A nanobody against a DUF1223 domain-containing protein

The surface this nanobody covers is made mostly of loops, with small contributions from helices and strands. It belongs to a DUF1223 domain-containing protein from Bacteroidota, and it mixes aromatic rings and prolines with polar and charged groups. All structures and outcomes here are computed, so statements about binding rest on calculation rather than experiment.

Target sequence: MILKNLFTVSAFTTLMFAASAFIHKEEMKKAEPAFPSENHGFAVMELFTSEGCSSCPPADELMGQIGKEYQNRPVYILSYHVDYWNRMGWKDRFSSAENSQRQQLYSRLLQSQTYTPQLVVNGKEEFVGSDRNSIENALQNVLSDAKNSSISLSANISHKTIDVSYKTAKTDPQNKLLISLIEKKSSTQVGGGENEGHHLQHWQIVHQQNLVSLKDNPEGSTNFKLPENFSPSNWEVIGFVQNLKTGKISGVSKTAIQ

Starting nanobody: EVQLVESGGGLVQPGGSLRLSCAASGFTFRFSWMSWVRQAPGKGLEWIGRINLGGNTKYNPSLESLVTISRDNSKNTLYLQMNSLRAEDTATYYCARLIMAVRGGTFYYFADVWGQGTTVTVSS

Here is the predicted structure of the unmutated complex.
């Protein structure tokens, strides 16, 4: 019997079912160290979510749980609020078209449907963002596997801006540095739509993301407008290097904002 | 390991009633939209209905008078009550978790997790 299948449901369908997953019975190892101490992998977890999405709250809450559980590990969480739920009775105040466009990039690169809650790990693996076991398996793999290319970041407030200075290790000139302004925690009392009446918690909210070419300039600067609700303890900057044609993420770091 | 496990199938006489159960594990059931689908021998899939997180249902119009979908969030269980069963209701019955997706600005449901199914046979 197949537990996870792609098939057509006539009352729901436009032909876009893609629920194909192979259950691999891998008895690779039973008694293991959590991960190699000399290999410092990393995880970039990108959640696509919305306050208007009724299945999204458990994924949002899970981002907070994972952030706490992995606080001493190289796990970097970014939550992107998409705008396409906004017409469904509640406008998500964190949403943007740019966030939805980033998800569309992954839909093309990973040949996935566009949906929420969707989690993408290191630009290569995607799954439903509330599926804890999928998260833990992905983290185990990437934390033992990838090398984190060096990225130096500093962020300082200057008048009405946050000025971010960066320097990267030498990298493929096709790679881009994505620098994101992150609000670590926030909440919303939802007044409409599918989550009406719920108090939602959010973690690692992407407010703005600047894309920087590294072709001839492995170091430089960019800036963000200083948010009106800024506080040093609740905001940070995350930067990661990605090939936008393959999705591969080769390095990540973060910095507090001084 | 998101799992859905149907139970309650079996042999029932015409005119009888049956309640199917679907036990859910590995995800937050109370925040999920859920569905029942059936497949008669030699036929395609037929959608029965869906239930949202608040318990509101929508049914296939051809089955609406014969079925009731309900959920018990405290037991992580989805139910399908079927009444006045006939031979044409013989099928394998599946429960599924629904995710809402978008394409070209249009929302649609897709079922990302399916149970193994439970077989109902309506026969004298």
């Amino acid at each position: 019997m197949i537990l996870k299948n792609l098939f057509t449901v006539s009352a729901f369908t436009t032909l876009m079912f893609a629920a194909s997953a192979f259950i691999h019975k891998e008895e690779m190892k039973k008694a293991e160290p959590a991960f190699p101490s000399e290999n410092h992998g990393f995880a970039v977890m990108e959640l696509f979510t919305s306050e208007g999405c009724s299945s999204c709250p458990p994924a949002d809450e899970l981002m907070g749980q994972i952030g706490k559980e992995y606080q001493n590990r190289p796990v970097y969480i970014l939550s992107y609020h998409v705008d396409y739920w906004n017409r469904m009775g509640w406008k998500d105040r964190f949403s943007s078209a740019e966030n939805s466009q980033r998800q569309q990039l992954y839909s093309r690169l990973l040949q996935s449907q566009t949906y929420t809650p969707q989690l993408v790990v290191n630009g290569k693996e995607e799954f439903v963002g509330s599926d804890r076991n999928s998260i833990e398996n992905a983290l185990q793999n990437v934390l033992s596997d990838a090398k984190n290319s060096s990225i130096s970041l500093s962020a300082n407030i200057s008048h009405k801006t946050i000025d971010v200075s960066y320097k990267t290790a030498k990298t493929d000139p096709q790679n881009k540095l994505l620098i994101s302004l992150i609000e670590k925690k926030s909440s919303t009392q939802v007044g409409g739509g599918e989550n009406e009446g719920h108090h939602l918690q959010h973690w690692q909210i992407v407010h703005q993301q600047n894309l920087v070419s590294l072709k001839d300039n492995p170091e430089g600067s960019t800036n963000f407008k200083l948010p009106e609700n800024f506080s040093p303890s609740n905001w940070e900057v995350i930067g990661f290097v990605q090939n936008l044609k393959t999705g591969k993420i080769s390095g990540v770091s973060k910095t507090a904002i001084q | 390991e998101v799992q859905l496990v149907e139970s309650g199938g079996g042999l029932v006489q015409p005119g009888g009633s049956l309640r199917l159960s679907c036990a859910a594990s590995g995800f937050t059931f109370r925040f999920s939209w859920m569905s029942w689908v059936r497949q008669a021998p030699g036929k395609g899939l037929e959608w029965i209905g869906r239930i949202n997180l608040g318990g509101n249902t929508k049914y296939n119009p051809s089955l609406e008078s014969l079925v009731t979908i309900s959920r018990d969030n405290s037991k992580n269980t989805l139910y399908l009550q079927m009444n006045s069963l006939r031979a044409e209701d013989t099928a394998t019955y599946y429960c599924a978790r629904l995710i809402m997706a978008v394409r070209g600005g249009t929302f649609y449901y897709f079922a990302d997790v399916w149970g193994q199914g439970t077989t109902v046979t309506v026969s004298s």

Residues are numbered sequentially along each chain, not by an antibody scheme. Of the binder's three recognition loops, CDR1 lies against target P57 and P58, CDR2 meets target S54, and CDR3 spreads across target Y84, W85, Q113 and Y115. Each step makes one or two swaps in the template, the best design so far.

Step 1. The swap R50→V in CDR2 scores below the starting design, which remains the template. Neither side chain holds a steady contact with the target, yet the pose shifts: binder V2 leaves target D131, and binder T28 and F31 lose target P58 and P57, respectively. The arginine may support the binding loops indirectly, but its own contacts offer no explanation.

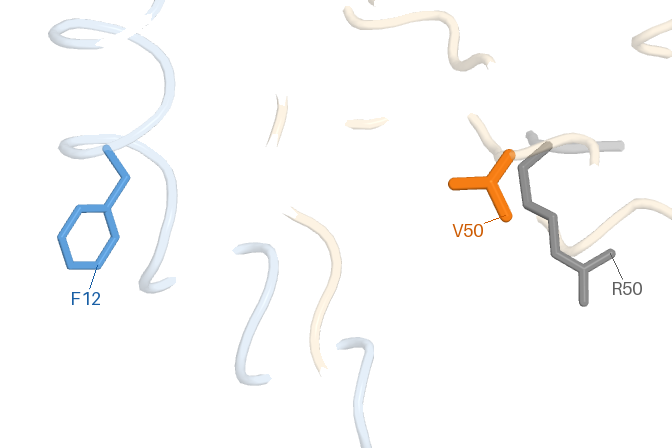
R50→V near target F12, with the old side chain gray, the new one orange and target residues blue. Each close-up shows one of several predicted models, with close polar atoms joined by dashes; the description keeps to bonds found in a majority of the models.

Step 2. Together, V102→I and R103→L in CDR3 rank far lower than the template and are dropped. Binder V102 normally rests against target Y84 and T114 and shares a backbone hydrogen bond with T114, while binder R103 has no steady partner. The variant cannot be placed reliably on the target. Isoleucine may crowd the valine's site, or losing the arginine may alter the loop.

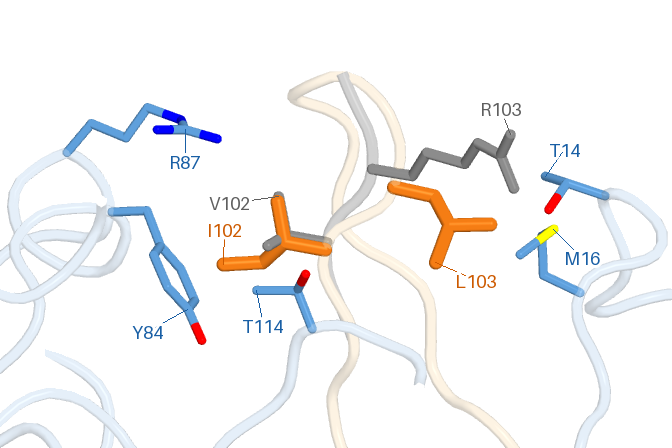
V102→I and R103→L laid onto the template's pose, with target Y84, R87 and T114.

Step 3. With G105→Y and F107→M in CDR3, the design scores about level with the template, which is retained. Although the pose shifts, binder position 105 keeps its backbone hydrogen bond to target R87, an interaction that needs no particular side chain. Methionine covers target Y84, W85 and M88 as phenylalanine does, suggesting that a flexible nonpolar chain can stand in for the ring.

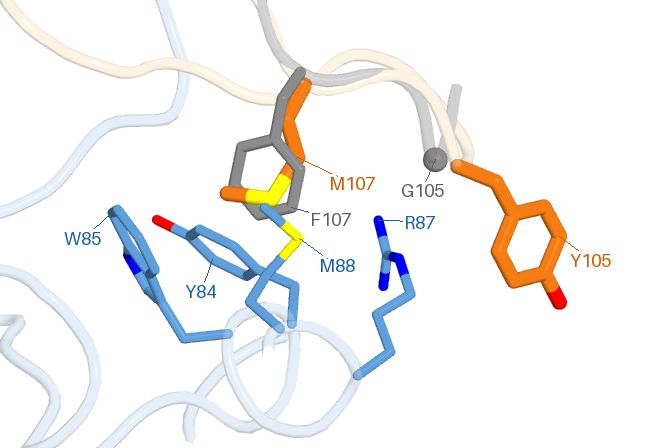
G105→Y and F107→M beside target Y84, W85, R87 and M88.

Step 4. Combining V102→T and D112→F in CDR3 is predicted to impair binding severely, and neither is kept. Threonine resembles valine in shape but would bring a hydroxyl to the contact with target Y84 and T114. Phenylalanine removes a negative charge close to target D131, in principle a relief, but adds considerable bulk. No dependable pose emerges to show which change matters.

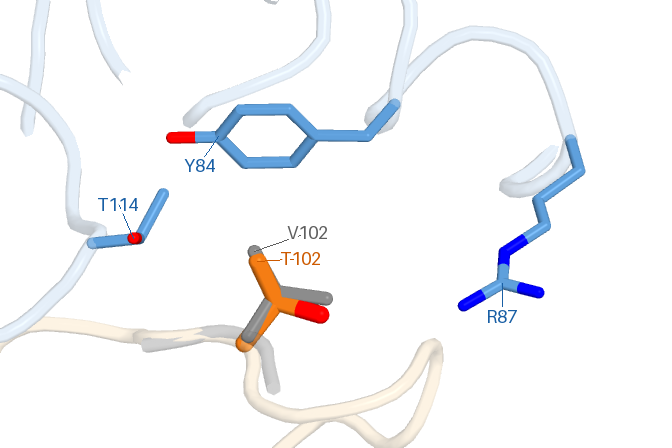
V102→T with target Y84, R87 and T114.

Step 5. S32→F in CDR1 scores above the template and is carried forward. The serine has no lasting contact, whereas the phenylalanine reaches target S55. The pose adjusts, and binder W33 loses its hydrogen bond to target S54. The surface buried by the new ring plausibly outweighs that loss.

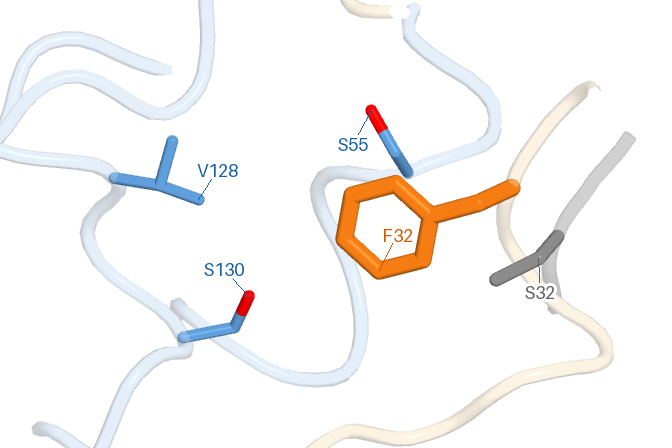
S32→F with target S55, V128 and S130.

Step 6. The CDR1 pair T28→S and W33→Y ranks higher, giving a new template. Serine lies against target P58 just as threonine does. The tryptophan only grazes target S54 and E194, but in the shifted pose tyrosine forms a hydrogen bond to E194. A phenolic hydroxyl suits a carboxylate, which makes this the likelier source of the gain, though neither swap is tested alone.

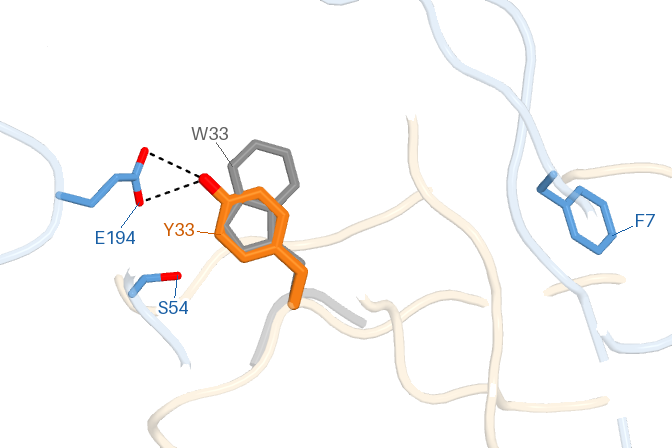
W33→Y with target F7, S54 and E194.

Step 7. M100→Y and A111→Q in CDR3 score far below the template and are set aside. Binder M100 leans on target W85, while binder A111 only brushes target F7 and S20. A rigid tyrosine may fit against the tryptophan less readily than pliable methionine, but the variant's placement is too uncertain to confirm this or to clear the glutamine.

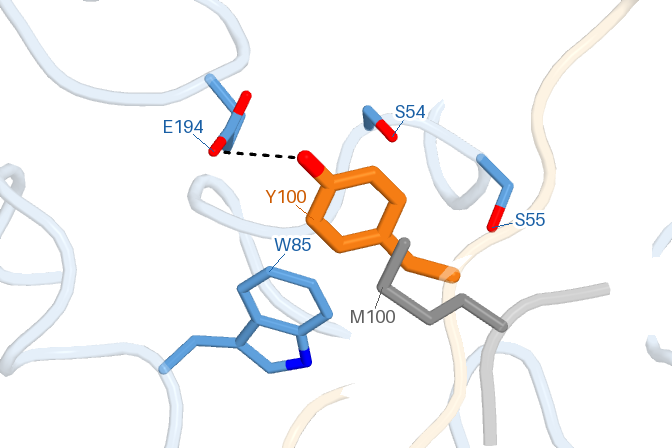
M100→Y among target S54, S55, W85 and E194.

Step 8. On its own, R97→L in CDR3 is predicted to impair binding greatly, so the arginine stays. It forms a salt bridge with target D131, which short, uncharged leucine cannot replace, and the variant finds no reliable pose. The positive charge may be especially useful because binder D112 sits near the same target carboxylate.

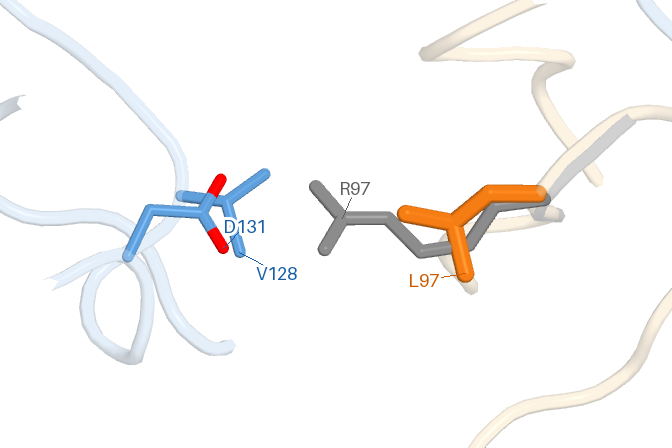
R97→L laid onto the template's pose, with target V128 and D131.

Step 9. G105→Q in CDR3 leaves the ranking essentially unchanged, and the template keeps its glycine. The pose moves, but the backbone hydrogen bond to target R87 persists, as it does with tyrosine in step 3. This position appears to contribute through its main chain.

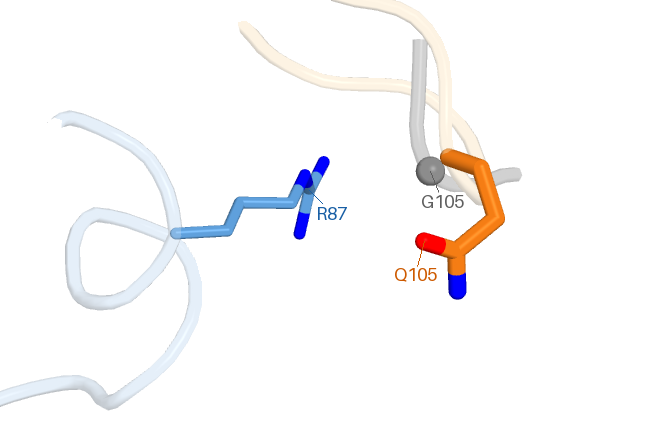
G105→Q beside target R87.

Step 10. L53→K in CDR2, with A111→M in CDR3, is predicted to improve binding, and both enter the template. In the adjusted pose, lysine preserves leucine's contact with target S54 and adds hydrogen bonds to target N195 and the backbone of target E194. Its hydrocarbon stem can pack while its amino group reaches polar acceptors. Binder M111 has no steady partner, so the contacts point to the lysine without isolating its effect.

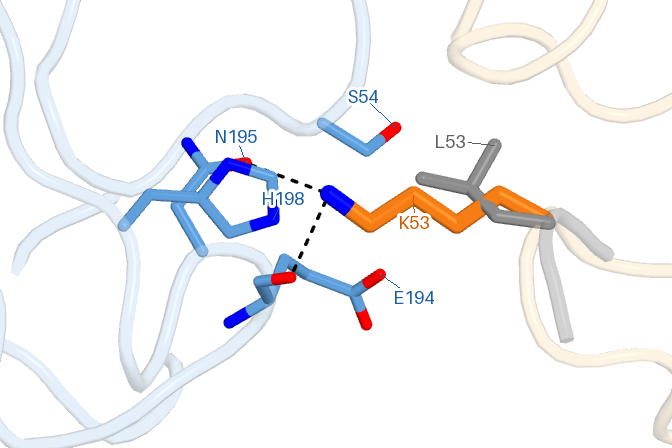
L53→K with target S54, E194, N195 and H198.

Step 11. A variant carrying M100→V and A101→L in CDR3 ranks much lower and is discarded. Valine still meets target W85, and leucine settles against target Q113, where alanine only skims Q113, T114 and Y115. However, the pose shifts: binder I99 loses target V128, binder V102 loses its packing against target T114, and binder Y108 loses its hydrogen bond to target Q113. Reshaping these positions seems to unsettle the surrounding loop.

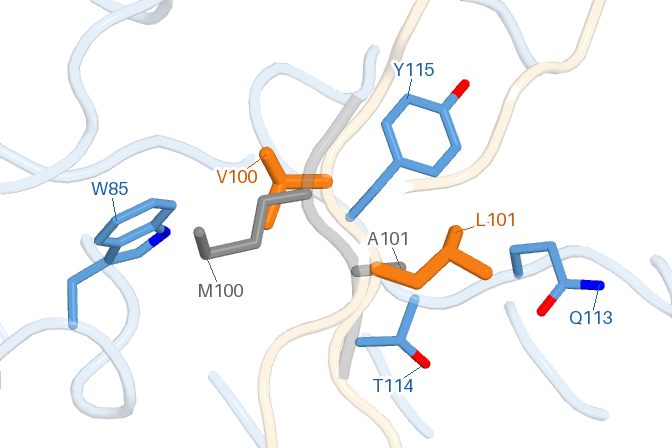
M100→V and A101→L with target W85, Q113, T114 and Y115.

Step 12. K53→T in CDR2 and A101→S in CDR3 together score far below the template, which stands. Threonine, probably too short, makes none of the lysine's contacts, and serine finds no steady partner. As the binder shifts, its V2 leaves target D131, its F110 leaves target Y115, and its Y108 loses the hydrogen bond to target Q113. Either swap could contribute to these wider losses.

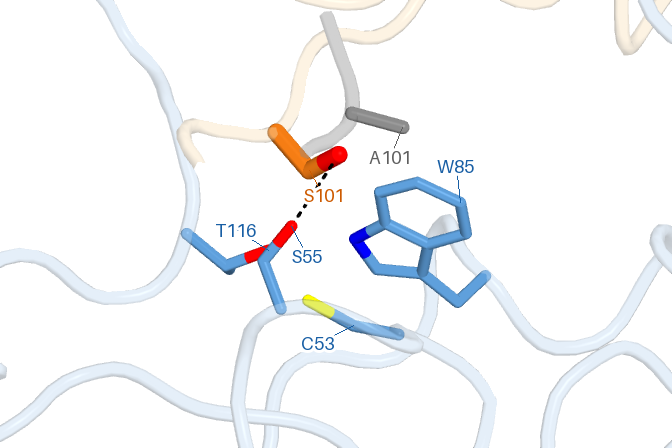
A101→S, with the template laid onto the new pose, near target C53, S55, W85 and T116.

Step 13. Pairing K53→I in CDR2 with F107→K in CDR3 is predicted to impair binding sharply, and the template is unchanged. The binder adopts a different pose, in which its I53 lies against target Q113 and its K107 scarcely reaches that residue. Isoleucine cannot supply lysine's side-chain hydrogen bonds. Meanwhile, a positive charge is probably a poor substitute for the ring that covers target Y84, R87 and M88, particularly beside the arginine.

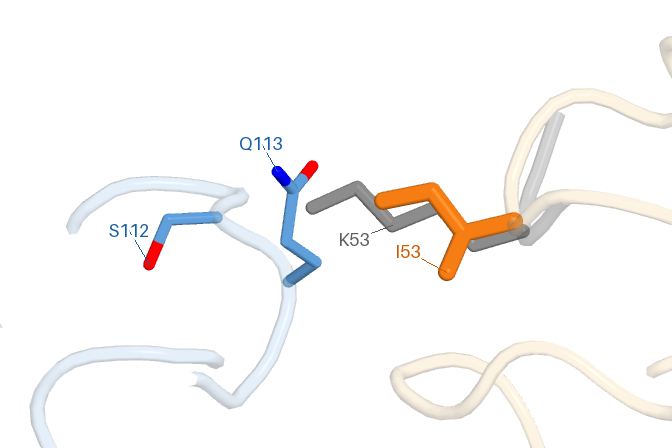
K53→I, with the template laid onto the new pose, near target S112 and Q113.

Step 14. With K53→L in CDR2 and V102→Y in CDR3, the design ranks far lower, and neither swap is adopted. Leucine retains target S54 but gives up the hydrogen bonds to target E194 and N195. Tyrosine keeps target Y84 and the backbone bond to target T114, while trading packing against T114 for packing and a hydrogen bond with target R87. These new contacts apparently fail to offset the combined losses.

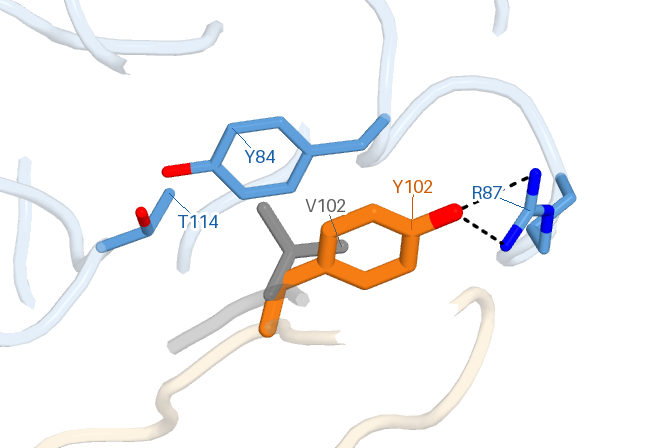
V102→Y, with the template laid onto the new pose, beside target Y84, R87 and T114.

The best design overall is the template from step 10. It carries T28→S, S32→F, W33→Y, L53→K and A111→M, ranks far higher than the start, and has a confidently predicted interface.

Final nanobody: EVQLVESGGGLVQPGGSLRLSCAASGFSFRFFYMSWVRQAPGKGLEWIGRINKGGNTKYNPSLESLVTISRDNSKNTLYLQMNSLRAEDTATYYCARLIMAVRGGTFYYFMDVWGQGTTVTVSS

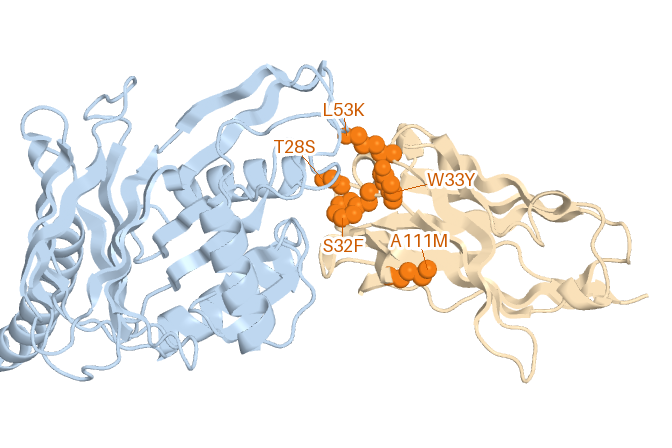
The whole final complex, with the target pale blue, the binder pale orange and side chains that differ from the start as orange spheres.

Against this target, the predictions favor a binder that combines broad nonpolar packing with well-placed polar groups. In CDR1, they favor phenylalanine at 32 against target S55, next to binder F31 on target P57 and P58. They also favor hydrogen-bond donors with enough reach for target E194 and N195, supplied by binder Y33 and K53, although each arrives with a second swap. In CDR3, the clearest preference is for arginine at 97 opposite target D131. Binder I99, M100, V102, F107 and F110 provide nonpolar cover around target Y84, W85 and Y115, while binder Y108 hydrogen-bonds to target Q113.

The models tolerate varied side chains at binder position 105 and, in one pairing, methionine at 107. They disfavor replacing binder R97 with leucine, or R50 with valine even though R50 has no steady target contact. On the less direct evidence of paired swaps, they also advise against reshaping binder residues 100 to 102, exchanging K53 for a shorter uncharged residue, or placing a positive charge at 107.